The starting design is a 94-residue helical minibinder that rests its fourth and fifth helices against a Bacteroidota protein containing a GIY-YIG catalytic domain. All structures and binding effects described here are predictions, not measurements.

Target sequence: MHFVYIIYSQKVDQFYIGETEDIENRLLKHNTGFFKNSFTAKTNDWKLFFSISCYNRTQAQKIEKHIKKMKSRKYIQNLKKHPNISKKLLLKY

Starting design: GLLEEIKEESKEFVENLPVEEMETKEDFREFIDHVFDVIEKKVPSEVVKKVKKEWEPEDDVERMVKFKKKLGITKSDLEKLIEEVVDLVEKALQ

Binder F67, I73 and L81 gather around F34 in a target loop, while binder K80 lies against target Y16, H30 and F35. Charged pairs surround these contacts: binder D77 meets target R26 and K29, binder E15 and E79 meet target R57, and binder E56 and D59 meet target K36. Each step makes replacements in the parent, the best design so far.

For E54Q, the model expects binding to hold. In helix 3, glutamate and glutamine alike only graze target N37, so removing the charge seems to matter little. The parent stays.

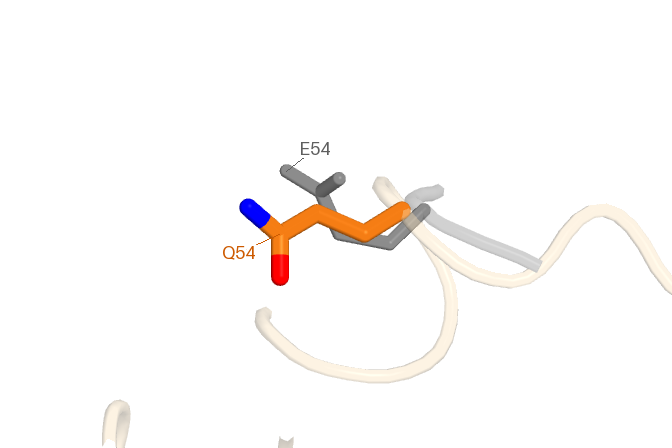
E54Q, with no target residue near enough to draw; close-ups show old side chains in gray, new ones in orange and target residues in blue. Each close-up shows one of several predicted models, with close polar atoms joined by dashes; the description keeps to bonds found in a majority of the models.

With D77E and K80R in place, predicted binding is worse than the parent's, and both are dropped. Each keeps its charge, yet no reliable pose emerges. The salt bridges of binder D77, or the hydrogen bonds from binder K80 to target Y16 and S38, may depend on side-chain size and shape.

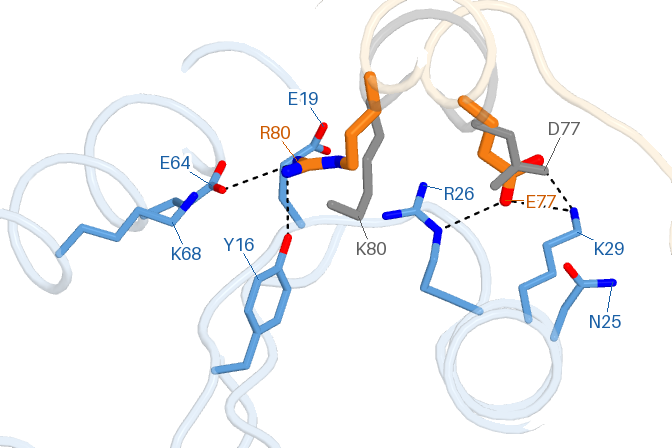
D77E and K80R, with target residues including Y16, R26 and K29.

Should D77P and E79D be made, recognition of the target is predicted to deteriorate sharply. The model cannot place this variant with confidence, and it is discarded. Proline cannot pair with target R26 or K29 and may distort helix 5, though its effect is not separated from that of E79D.

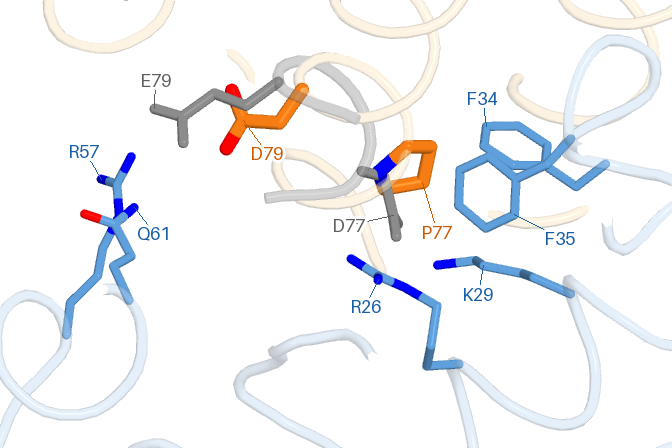
D77P and E79D laid onto the parent's pose, with target R26, K29 and R57.

F67L, when placed in the parent, shifts predicted binding unfavorably and is rejected. The phenylalanine rests against target T32 and F34, whereas leucine yields no dependable pose. A broad aromatic ring probably covers this patch better.

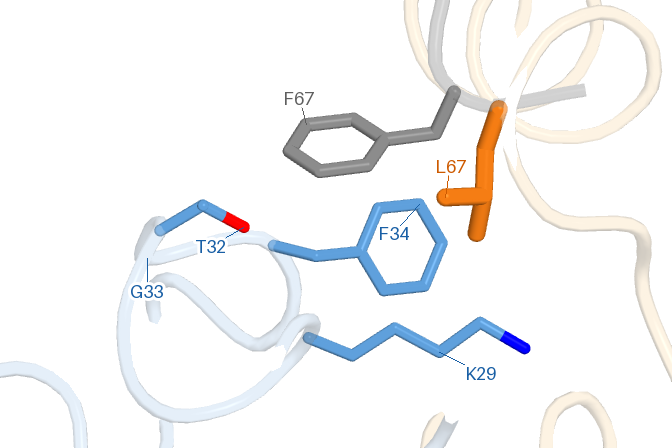
F67L, with target K29, T32, G33 and F34.

Under the S76D and E84D variant, the modelled interaction is favored, making this the new parent. Binder S76 hydrogen-bonds to target E21 and R26. Aspartate instead forms salt bridges with target R26 and R57 and hydrogen-bonds to T20 and the backbone of E21, which may outweigh the nearby negative charge of target E19. The shorter binder D84 keeps contact with target S38 but leaves F35 and N37. Position 76 is the likelier source of the gain, though neither replacement is tested alone.

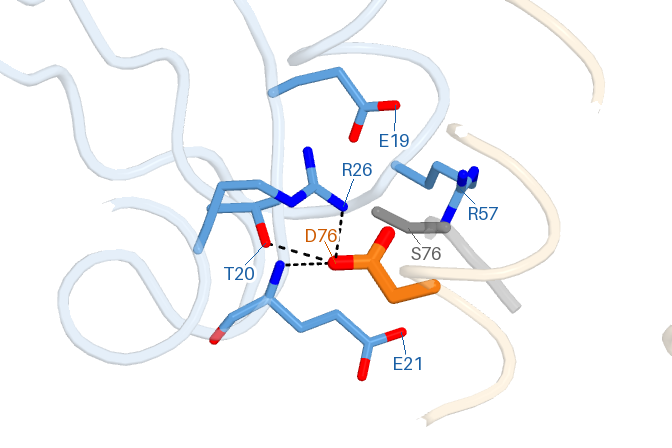
S76D, with target E19, T20, E21, R26 and R57.

For L88F, the model expects binding to stay about level, so the parent is unchanged. Leucine touches target N37 and phenylalanine finds no lasting partner, suggesting that this contact contributes little.

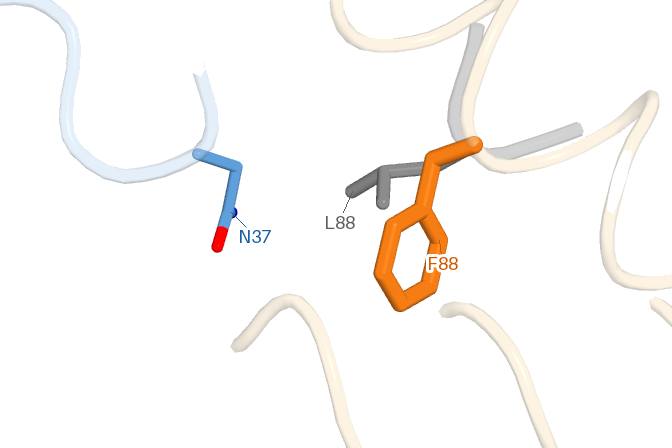
L88F, with target N37.

With E54Q, E79D and L88F together, the target is predicted to be engaged better than by the parent, and all three are carried forward. Binder Q54 now hydrogen-bonds to target N37, D79 preserves the salt bridge to target R57, and F88 has no steady contact. E54Q and L88F each made little difference earlier, so the gain may come from the shorter acid or from the combination.

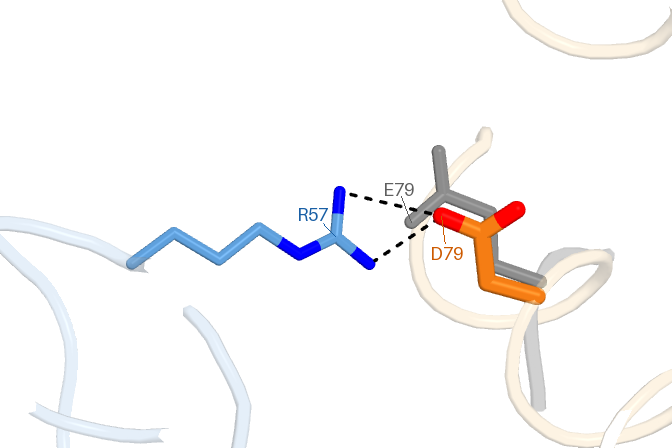
E79D, with target R57.

Should E15R and D79S be made, predicted recognition continues essentially unaltered, and neither is kept. Binder position 15, already marginal, loses touch with target R57, and S79 only brushes it. The salt bridge from position 79 thus appears dispensable in this setting.

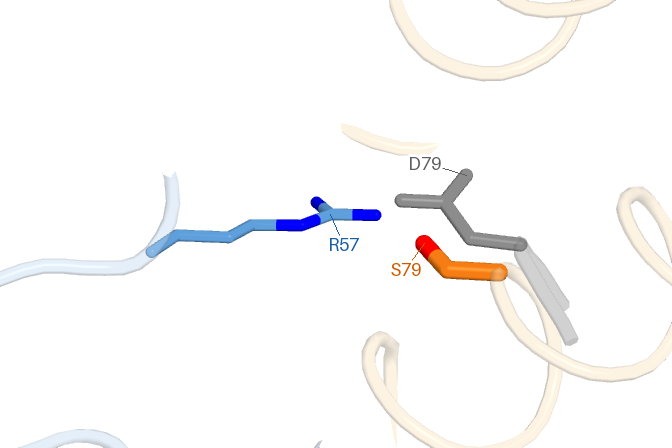
D79S, with target R57.

Q54E, D59E and K80D, when placed in the parent, shift predicted binding strongly for the worse and are discarded. No trustworthy pose remains. Aspartate is probably too short to reproduce the contacts of binder K80 with target Y16, R26 and F35, but the other replacements may share the blame.

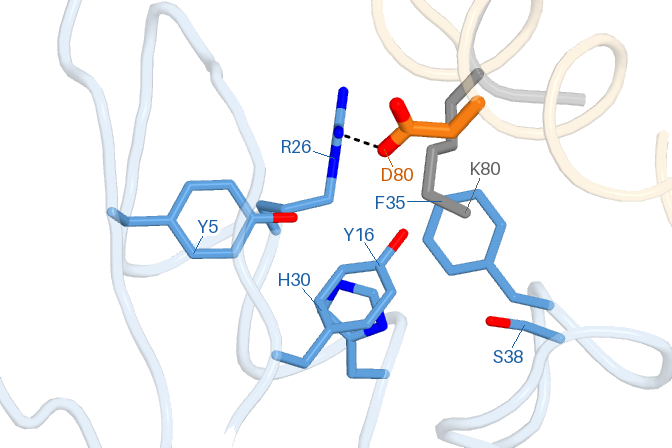
K80D, with target residues including Y16, R26, F35 and S38.

Under the F67Y and K80P variant, the modelled interaction is disfavored, and the parent stays. Tyrosine keeps contact with target F34 and adds hydrogen bonds to T32. Proline still touches target F35 but gives up Y16, R26 and S38, while binder D76 loses its salt bridge to target R26. A disturbed helix 5 may cost more than the tyrosine can repay.

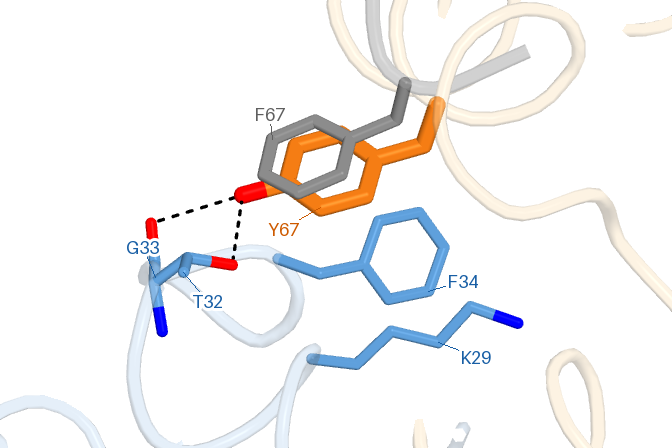
F67Y, with target K29, T32, G33 and F34.

For F67I and K80E, the model expects binding to fall steeply, and both are rejected. Isoleucine touches target F34 but not T32. Glutamate keeps a hydrogen bond to target Y16 and pairs with R26, while binder D76 loses its links to target T20 and its salt bridge to R26. The two acids may compete for one arginine, so a new salt bridge need not be a net gain.

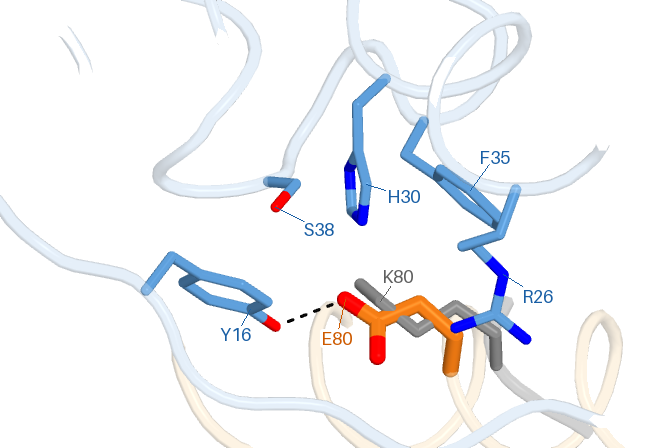
K80E, with target Y16, R26, H30, F35 and S38.

With K80D and D84E in place, predicted binding is far worse than the parent's, with no credible pose, and the pair is dropped. Glutamate at binder position 84 was accommodated in the starting design, so suspicion falls mainly on losing the lysine that reaches target Y16 and F35.

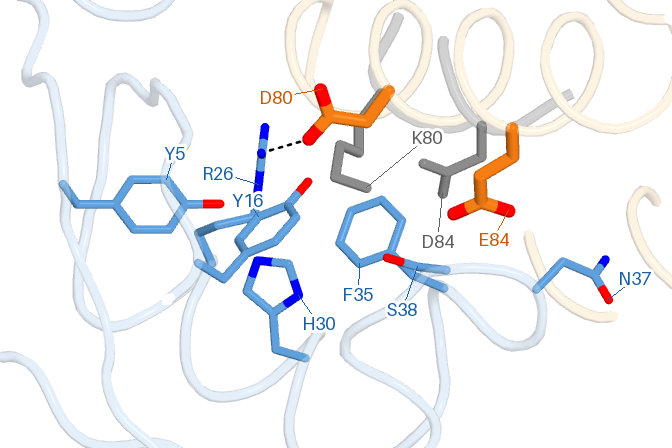
K80D and D84E, with target residues including Y16, F35, N37 and S38.

Should R63D, D76E and D84S be made, recognition is predicted to deteriorate severely, so the parent is retained. In the parent, binder R63 hydrogen-bonds to the backbone of target G33 and F34, which aspartate is poorly equipped to do. Lengthening binder D76 may also upset its fit among target T20, E21 and R26. Without a reliable pose, the cause remains open.

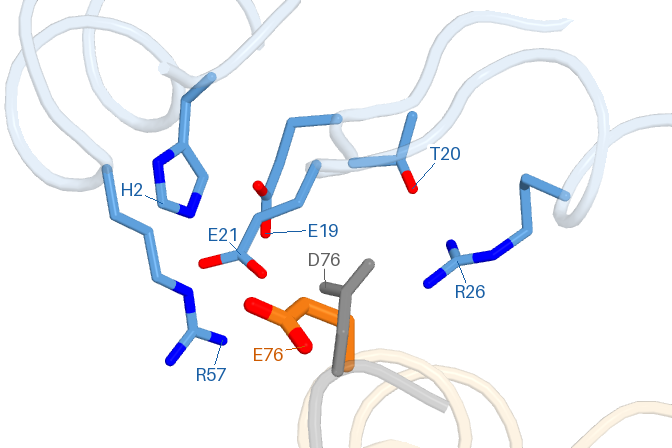
D76E, with target residues including T20, E21, R26 and R57.

D59F, when placed in the parent, shifts predicted binding favorably and is adopted. The salt bridge to target K36 disappears, as does the one from binder E56, and the phenylalanine makes no steady target contact. However, neighboring binder E58 now lies against target F35 and K36 and hydrogen-bonds to the K36 backbone. The benefit therefore seems indirect, perhaps a resettling of helix 3 against the target loop.

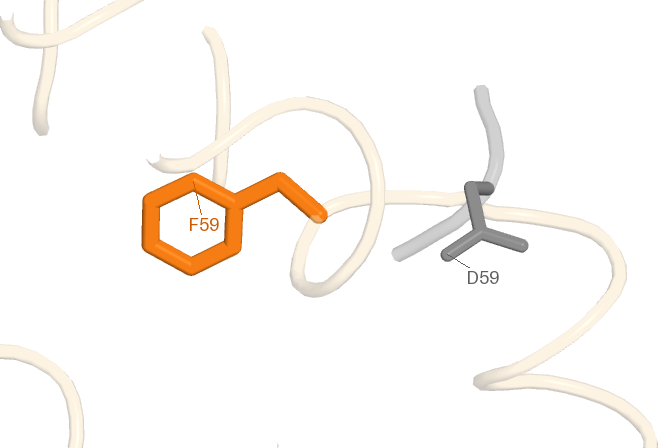
D59F, with the old binder laid onto the new pose and no target residue near enough to draw.

Under the E15K and E58Q variant, the modelled interaction is favored, and this becomes the parent. Binder position 15 has no steady contact before or after. Binder Q58 hydrogen-bonds to the backbone of target F34 and K36, and binder P57 comes to rest on K36, although the hydrogen bond from binder Q54 to target N37 is lost at this step. Unlike glutamate, glutamine can donate hydrogen bonds to backbone carbonyls, which may help, but the accompanying charge reversal could also contribute.

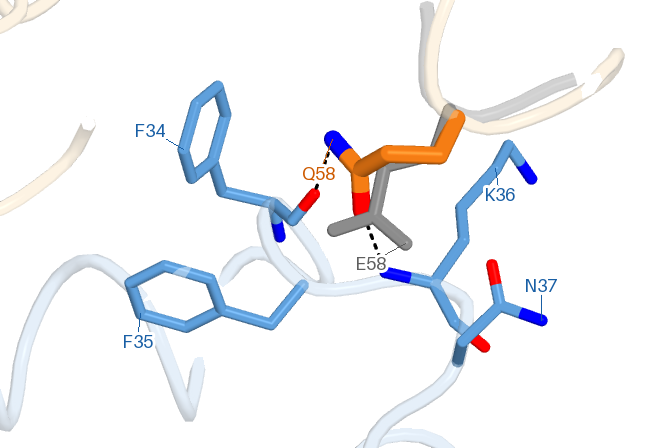
E58Q, with target F34, F35, K36 and N37.

For D77E, D79E and L81Y, the model expects binding to fall sharply, and none is kept. All enlarge side chains on helix 5, where binder D77 meets target N25 and K29, D79 meets target R57, and L81 nestles against target F34 and F35. Crowding is plausible, but the pose is too uncertain to confirm it.

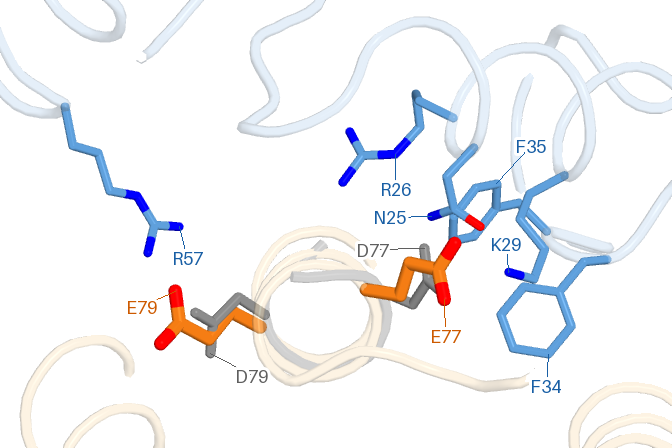
D77E and D79E laid onto the parent's pose, with target residues including N25, K29 and R57.

With L71K in place, the target is predicted to be engaged less well than by the parent, which is retained. Leucine sits against target L28 and T32, whereas lysine only skims L28 and K29. The loss probably reflects poorer nonpolar packing and a positive charge brought near target K29.

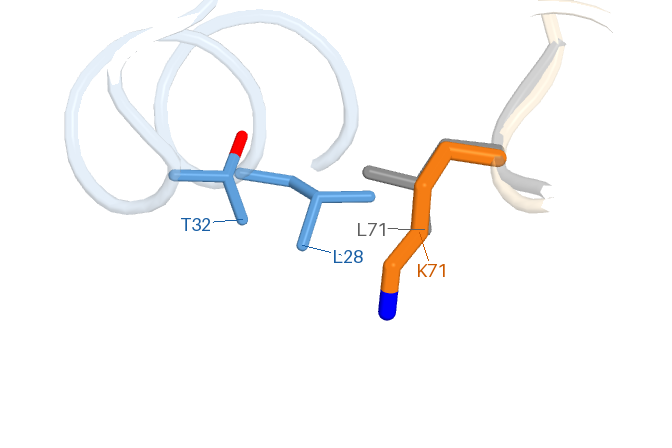
L71K, with target L28 and T32.

The best design overall carries E15K, E54Q, E58Q, D59F, S76D, E79D, E84D and L88F. Its predicted binding is far better than that of the start, and its interface is modelled with confidence.

Final design: GLLEEIKEESKEFVKNLPVEEMETKEDFREFIDHVFDVIEKKVPSEVVKKVKKQWEPQFDVERMVKFKKKLGITKDDLDKLIEDVVDFVEKALQ

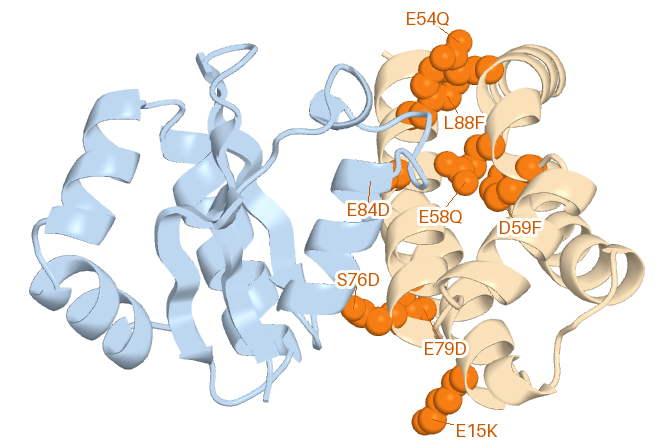
The final complex, with the target in pale blue, the binder in pale orange and side chains that differ from the start as orange spheres.

For this target, the predictions favor a nonpolar center with closely fitted polar contacts around it. Binder F67, I73 and L81 surround target F34, and binder L71 covers target L28 and T32. Single replacements support an aromatic ring at 67 and a nonpolar side chain at 71. On helix 5, the favored arrangement has aspartates at 76 and 77, facing target R26 and K29, and lysine at 80, reaching target Y16 and F35. Along the target loop from G33 to N37, it has backbone hydrogen bonds from binder Q58 and R63, with phenylalanine preferred to aspartate at 59. Binder positions 15, 79 and 88 appear more forgiving.

The predictions argue against proline in helix 5, longer acids at 76 or 77, and any tested substitute for K80, although all of these were tried alongside other replacements. They also discourage counting on salt bridges alone, since modelled binding can improve when one is lost and worsen when one is formed.